The target is an HP0268 domain-containing protein from Helicobacter.

Target sequence: MELKLATMDIGQTPKKITLDGLYEQISSTNKDSIFYYFDRENSHKELQKAKTFLESKGKKVYIDEVHYGLDPKDFIYEFHIVSKID

Starting nanobody binder, numbered sequentially along the chain: QVQLVESGGGSVQAGGSLRLSCVASGDTSNIELLGWFRQAPGKEREGVAALFVPIGATYYADSVKGRFTVSLDNAKNTVYLQMNSLKPEDTALYYCAARVYIRGDPESRYKFHYWGQGTQVTVSA

In silico complex, binder last:
């Protein structure tokens, strides 16, 4: 399963990342708290699967929408990913 | 506690270019979104462009896509609006605005907390 990363420019085709790839990137940072941003076209079902996957790996995931104030359709998803204490 | 000062407005002929600047000062570390708005006489203020600071993502109103570019110089705390291929309908007072991140206040993510005084752009036929 792949997720679409938030684009830096309007009209760009989103880059994609697999769930395993996302976890590898998160694991490599050695941070307790990290943020990822995803395109608005990811489905709620896909986002929930990603949350469940990361939580199965010992993370806690909070999902929010970031609106940039021009048009209600103009937002991205924010994943706040926190490492659980073992 | 954030001050925003716009500059770079002026008069140009249609097809011309201008670059607006907005210098942010004060407690700028928590700014998450920088935006440009405009208001023409007798019209409501409208959003033109925005830049989401954490990832540098940019967003544009449909009327300016491909003609305007927003960018940020972190070293100078300055956001720019490069306006190319200007049209008479771009004539307006242009405002810089900032949204700060406020932990525990979800409604703060739906507004801009700080506004500049505006800089006039006039495009003649």
């Amino acid at each position: 399963m792949e997720l679409k990363l938030a684009t830096m420019d309007i009209g760009q085709t989103p880059k994609k990342i697999t769930l395993d790839g996302l976890y590898e990137q998160i694991s490599s940072t050695n941070k307790d708290s990290i943020f990822y941003y995803f395109d608005r076209e990811n489905s709620h079902k896909e986002l929930q699967k990603a949350k469940t996957f990361l939580e199965s790996k010992g993370k806690k995931v909070y999902i929010d929408e970031v609106h940039y104030g021009l048009d209600p359709k103009d937002f991205i998803y924010e994943f706040h990913i926190v490492s659980k204490i073992d | 506690q954030v001050q925003l000062v716009e500059s770079g407005g002026g008069s140009v002929q249609a097809g011309g270019s201008l670059r607006l600047s907005c210098v942010a000062s004060g407690d700028t570390s928590n700014i998450e979104l920088l935006g440009w708005f405009r208001q023409a006489p007798g019209k409501e203020r409208e959003g033109v462009a925005a830049l989401f600071v954490p990832i540098g993502a940019t967003y544009y109103a449909d009327s300016v896509k491909g003609r305007f570019t927003v960018s940020l110089d972190n070293a100078k705390n300055t956001v720019y609006l490069q306006m190319n291929s200007l049209k008479p309908e771009d004539t307006a007072l242009y405002y810089c605005a900032a949204r700060v991140y406020i932990r525990g206040d979800p409604e703060s993510r739906y507004k801009f907390h700080y506004w500049g005084q505006g800089t006039q752009v006039t495009v003649s036929a």

All structures and effects on binding described here are computed predictions, not measurements.

In the starting binder, Ala50 in CDR2 grazes the target's Tyr68 and Leu70, and Arg109 in CDR3 forms a salt bridge with the target's Asp64 and Glu78. How would you characterise the impact of p.Ala50Pro + p.Arg109Trp on the bound state?

Result: The bound state is predicted to be destabilised, and no reliable pose emerges. Tryptophan cannot pair with acidic residues as arginine does, and proline may distort the backbone, so either could be responsible.

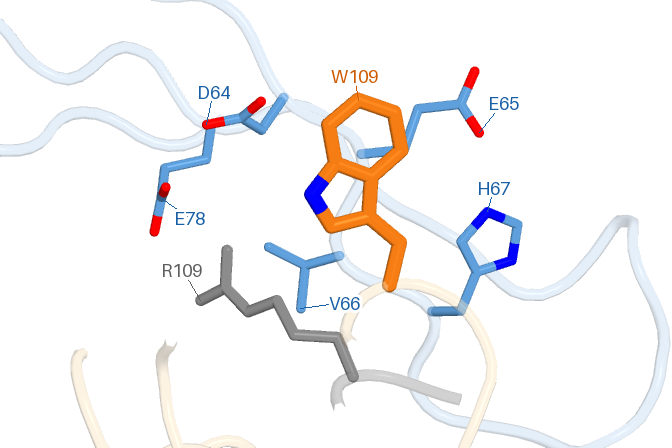
Close-up of p.Arg109Trp with target Asp64, His67 and Glu78, showing the old side chain in gray, the new one in orange and target residues in blue. Only one of the repeated predictions is pictured each time, with dashes for its possible hydrogen bonds; the text follows the consensus of the predictions, so the two can differ.

The binder's Phe52 lies against target Tyr37, Val66 and Ile76, while its Tyr110 rests on target His67. Does p.Phe52His + p.Tyr110Ile compromise binding?

Result: Yes, predicted binding is severely compromised, and the binder's position becomes uncertain. Polar histidine may suit the hydrophobic patch poorly, and isoleucine lacks a flat ring to lay against His67. The two effects cannot be separated.

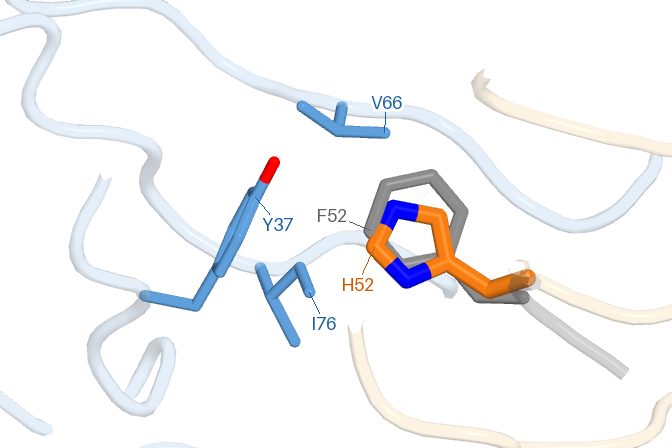
Close-up of p.Phe52His with target Tyr37, Val66 and Ile76.

In the binder's CDR2, Ile55 contacts target Tyr37, and Tyr59 contacts target Ile10 and Tyr68. Would p.Ile55Leu + p.Tyr59Leu tend to improve or spoil binding?

Result: It is predicted to spoil it badly, leaving no trustworthy pose. Both new residues are hydrophobic, so shape may be at issue, but the contacts do not explain so large a loss.

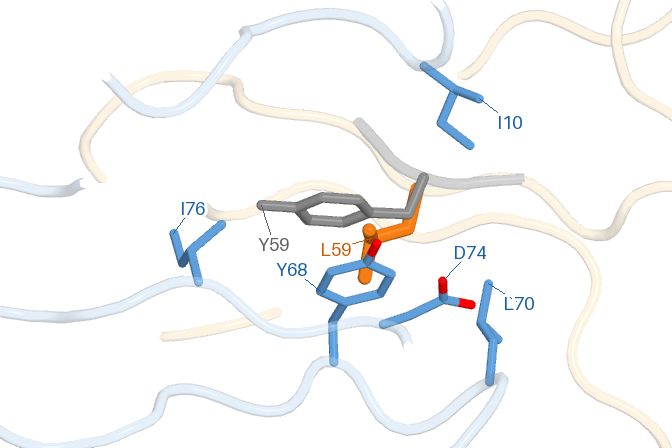
Close-up of p.Tyr59Leu laid onto the earlier design's pose, with target Ile10, Tyr68 and Asp74.

Arg99 in the binder's CDR3 hydrogen-bonds to the backbone of target His67. What does p.Arg99Thr do to the bound state?

Result: The modelled bound state is destabilised and cannot be placed with confidence. Threonine can donate a hydrogen bond, but it is probably too short to reach the backbone that arginine does.

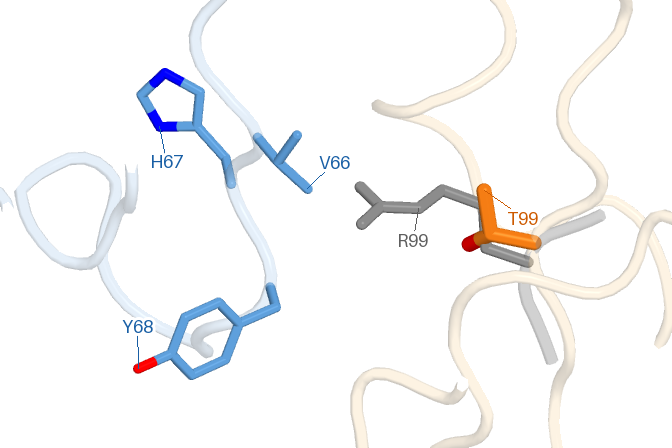
Close-up of p.Arg99Thr with target Val66, His67 and Tyr68.

The binder's Arg109 pairs with target Asp64 and Glu78. Tell me if p.Arg109Phe compromises binding.

Result: Yes, binding is expected to weaken, and the pose is unresolved. With only one change in this design, the loss can be traced to position 109. An uncharged ring is probably a poor partner for these carboxylates, which also fits the earlier tryptophan design.

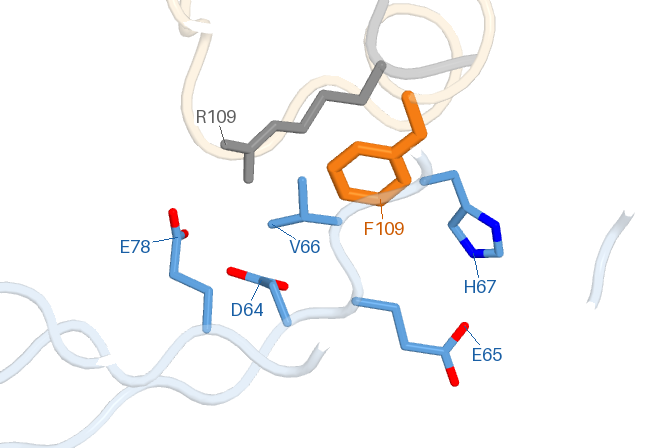
Close-up of p.Arg109Phe with target Asp64, His67 and Glu78.

Phe112 in the binder's CDR3 only brushes target Tyr68. Is p.Phe112Ile likely to improve or spoil binding?

Result: It tends to spoil predicted binding, with no dependable pose. So light a contact hardly explains this, although the ring may help hold CDR3 in shape.

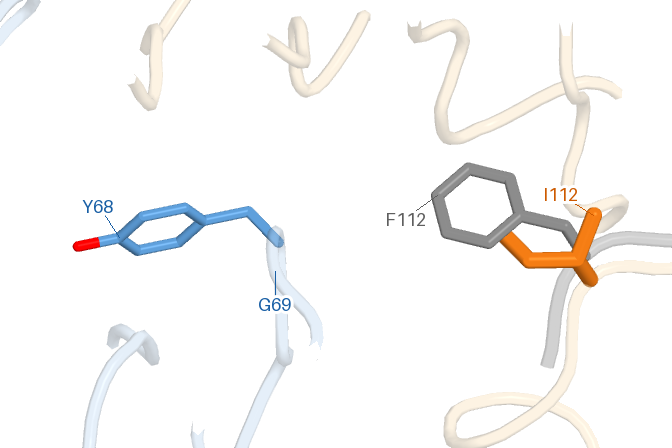
Close-up of p.Phe112Ile with target Tyr68 and Gly69.

The binder's Leu33, in CDR1, sits against target Tyr68, and its Tyr110 against target His67. How does p.Leu33Thr + p.Tyr110Ser affect the bound state?

Result: The computed bound state is less stable, and its geometry is uncertain. Both changes put small polar side chains where larger ones covered target rings. Lost packing is a plausible cause, though neither change is tested alone.

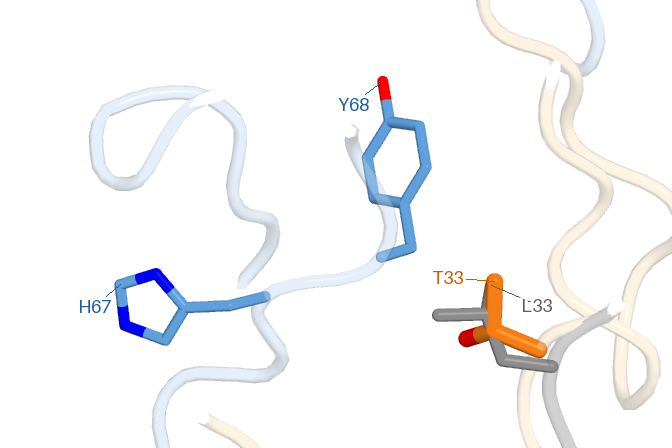
Close-up of p.Leu33Thr with target His67 and Tyr68.

Binder Leu33 contacts target Tyr68, while Arg103 in CDR3 has no lasting contact with the target. Does p.Leu33Met + p.Arg103Pro compromise binding?

Result: It doesn't; it strengthens predicted binding, and both changes carry forward in the best design so far. Met33 keeps the Tyr68 contact, and Pro103 has no steady partner either. Elsewhere, binder Ala50 settles onto target Tyr68 and binder Tyr59 onto target Asp74, while binder Pro54 loses its contact with target Tyr37. Flexible methionine may fit the ring better, or proline may stiffen CDR3, so the credit cannot be assigned.

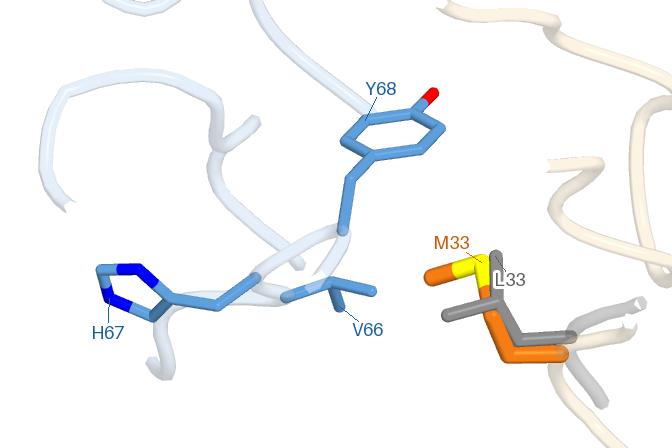
Close-up of p.Leu33Met with target Val66, His67 and Tyr68.

Binder Ala57 in CDR2 lightly touches target Thr7, Met8 and Tyr68, and binder Arg99 bonds to the backbone of target His67. Would you expect p.Ala57Thr + p.Arg99His to improve or spoil binding?

Result: It is expected to spoil it greatly, and no convincing pose remains. Histidine, like threonine before it, probably lacks the reach needed at position 99. A branched residue at 57 might also crowd the target.

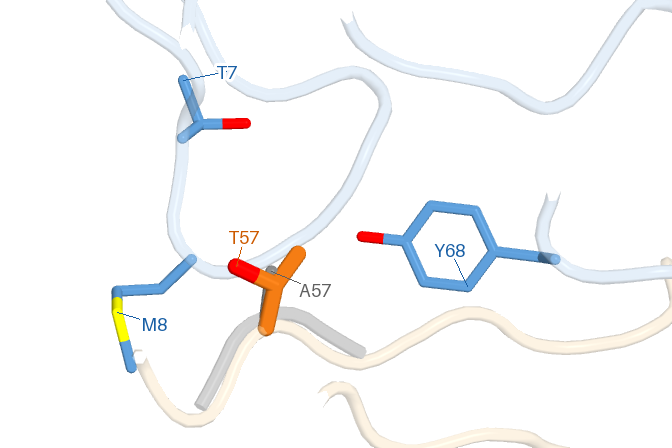
Close-up of p.Ala57Thr laid onto the earlier design's pose, with target Thr7, Met8 and Tyr68.

Binder Ala50 now rests on target Tyr68, and binder Phe112 skims target Tyr68 and Gly69. How would you characterise the impact of p.Ala50Ser + p.Phe112Gly on the bound state?

Result: The bound state is predicted to be strongly destabilised, with no reliable pose. Serine brings a hydroxyl into a packing contact, and glycine removes a ring that isoleucine has already failed to replace. Either or both may matter.

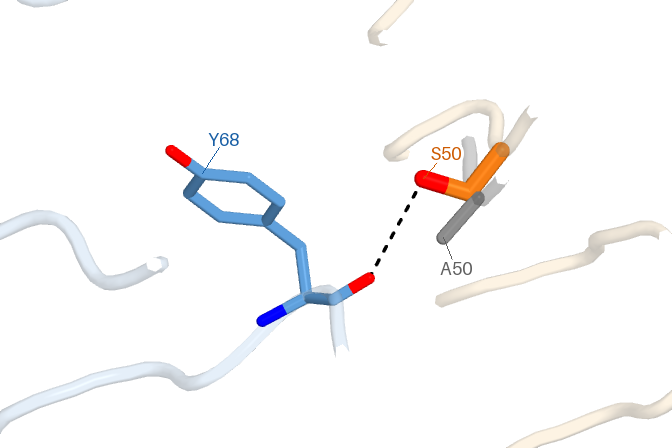
Close-up of p.Ala50Ser with target Tyr68.

The binder's Tyr59 presses against target Ile10, Tyr68 and Asp74. Tell me if p.Tyr59Gly compromises binding.

Result: It doesn't; predicted binding is much stronger, and Gly59 joins the best design so far. Glycine makes only faint contact with target Ile10, Tyr68 and Leu70, so added packing does not explain the gain. The rigid ring may have kept CDR2 from seating well, a reminder that a residue can touch the target without helping.

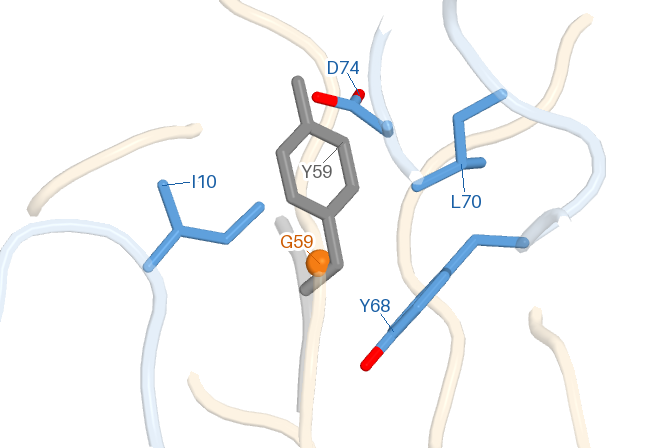
Close-up of p.Tyr59Gly with target Ile10, Tyr68, Leu70 and Asp74.

Binder Thr58 hydrogen-bonds to the backbone of target Met8, including through its own backbone, and also to target Asp9. Its neighbour Gly59 grazes target Ile10, Tyr68 and Leu70. Does p.Thr58Tyr + p.Gly59Arg tend to improve or spoil binding?

Result: It tends to improve modelled binding, and both changes enter the best design so far. Tyr58 keeps the backbone-to-backbone bond and trades the other hydrogen bonds for packing against Met8 and Asp9. Arg59 bonds to the Met8 backbone and lies along target Asp9, Ile10, Tyr68 and Asp74. Binder Ala50 and Ala57 also gain packing, on target Leu70 and Met8 respectively. A flexible, positive side chain may fit this partly acidic spot where a ring does not, though Tyr58 could account for the gain too.

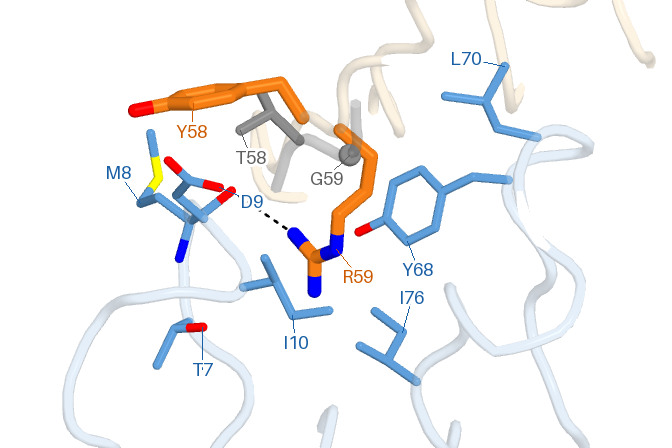
Close-up of p.Thr58Tyr + p.Gly59Arg with target Met8, Asp9, Ile10 and Tyr68.

Binder Met33 and Ala50 both contact target Tyr68, and Ala50 also meets target Leu70. What is the effect of p.Met33Tyr + p.Ala50Met on the bound state?

Result: The computed bound state is greatly destabilised, and the binder has no well-defined placement. Enlarging both side chains probably overfills the space around Tyr68, although one alone might be enough to do so.

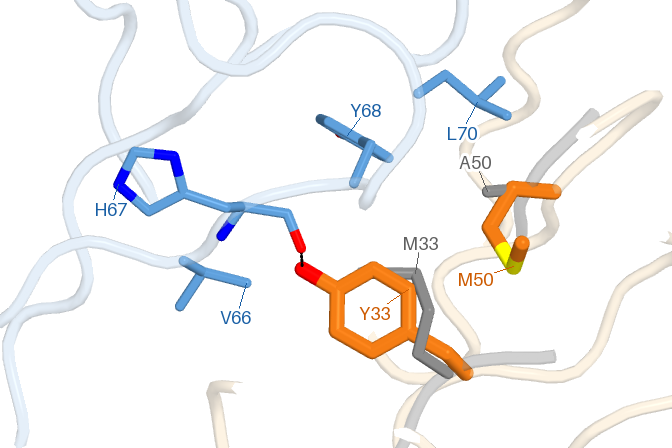
Close-up of p.Met33Tyr + p.Ala50Met with target His67, Tyr68 and Leu70.

Binder Arg99 still hydrogen-bonds to the backbone of target His67. Does p.Arg99Gln compromise binding?

Result: Yes, predicted binding is heavily compromised. Gln99 loses the bond and merely brushes His67. Binder Ala57 gains contact with target Tyr68, but binder Glu32 now sits near target Glu78, pairing two negative charges. Arginine seems to supply both reach and a useful positive charge, a combination that glutamine, threonine and histidine all lack.

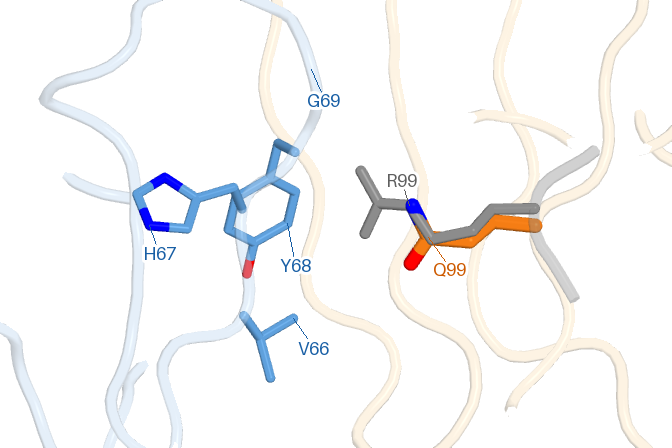
Close-up of p.Arg99Gln with target Val66, His67, Tyr68 and Gly69.

Binder Arg59 bonds to the backbone of target Met8 and contacts target Asp9, Ile10, Tyr68 and Asp74, while binder Tyr110 leans on target His67. Would p.Arg59Tyr + p.Tyr110Glu improve or spoil binding?

Result: It is predicted to spoil it substantially. Tyr59 retains only the Tyr68 and Asp74 contacts, and Glu110 finds no steady partner. The outcome fits the earlier benefit of removing tyrosine from position 59, but lost packing on His67 could contribute as well.

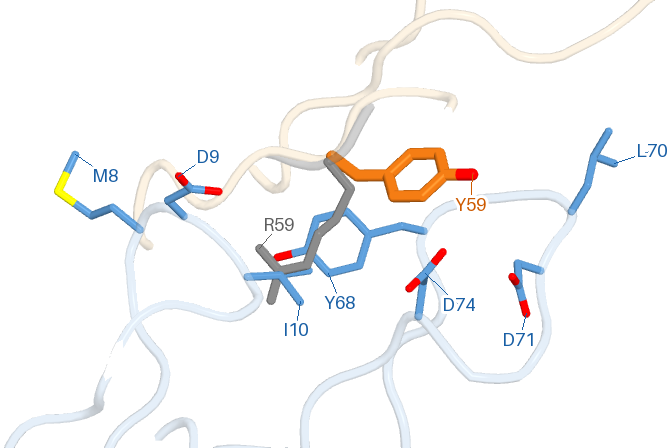
Close-up of p.Arg59Tyr with target Met8, Asp9, Ile10, Tyr68 and Asp74.

Ser108 in the binder's CDR3 makes no consistent contact with the target. How would you characterise the impact of p.Ser108Ala on the bound state?

Result: The modelled bound state is essentially unaltered, and the change is not kept. Ala108 makes no consistent contact either, so the lost hydroxyl probably contributes little.

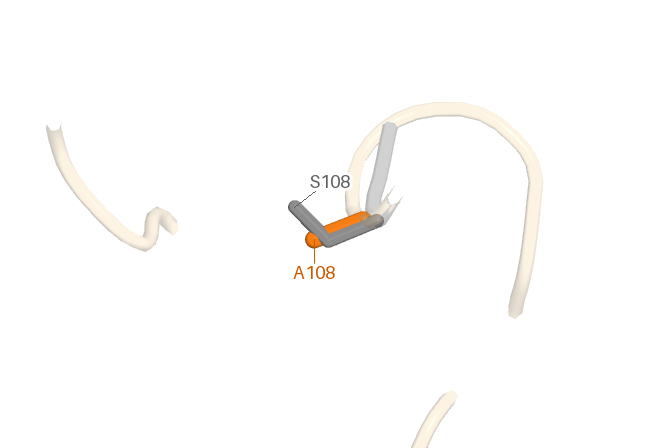
Close-up of p.Ser108Ala, with no target residue near enough to be drawn.

The best design overall differs from the start by p.Leu33Met + p.Thr58Tyr + p.Tyr59Arg + p.Arg103Pro. Its interface is modelled with confidence, and it is predicted to bind far better than the starting nanobody.

Final sequence: QVQLVESGGGSVQAGGSLRLSCVASGDTSNIEMLGWFRQAPGKEREGVAALFVPIGAYRYADSVKGRFTVSLDNAKNTVYLQMNSLKPEDTALYYCAARVYIPGDPESRYKFHYWGQGTQVTVSA

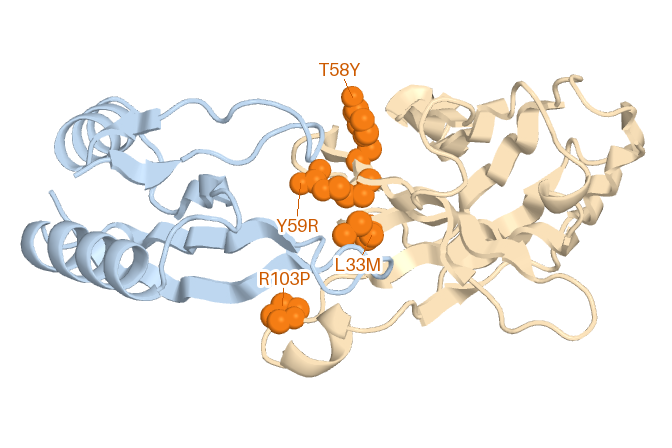
The whole final complex, with the target in pale blue, the binder in pale orange and side chains that differ from the start as orange spheres.

Against this target, the predictions favor two arginines in the binder's CDR3: Arg99 to reach the backbone of target His67, and Arg109 to pair with target Asp64 and Glu78. Single changes support both, and also support keeping the binder's Phe112 despite its slight contact.

On evidence from paired changes, they favor hydrophobic packing of the right size. Binder Met33 and the small Ala50 meet target Tyr68, binder Phe52 covers target Tyr37, Val66, Tyr68 and Ile76, binder Ile55 rests on target Tyr37, and binder Tyr110 lays a ring against target His67. Along target Met8 to Ile10, the favored binder has a small Ala57, a Tyr58 that packs while keeping its backbone bond, and a flexible Arg59 that donates a hydrogen bond.

The predictions argue against tyrosine at binder position 59, shorter side chains at 99 and aromatic ones at 109. Less certainly, they discourage added bulk around target Tyr68 and polar replacements at binder positions 33, 50, 52 and 110.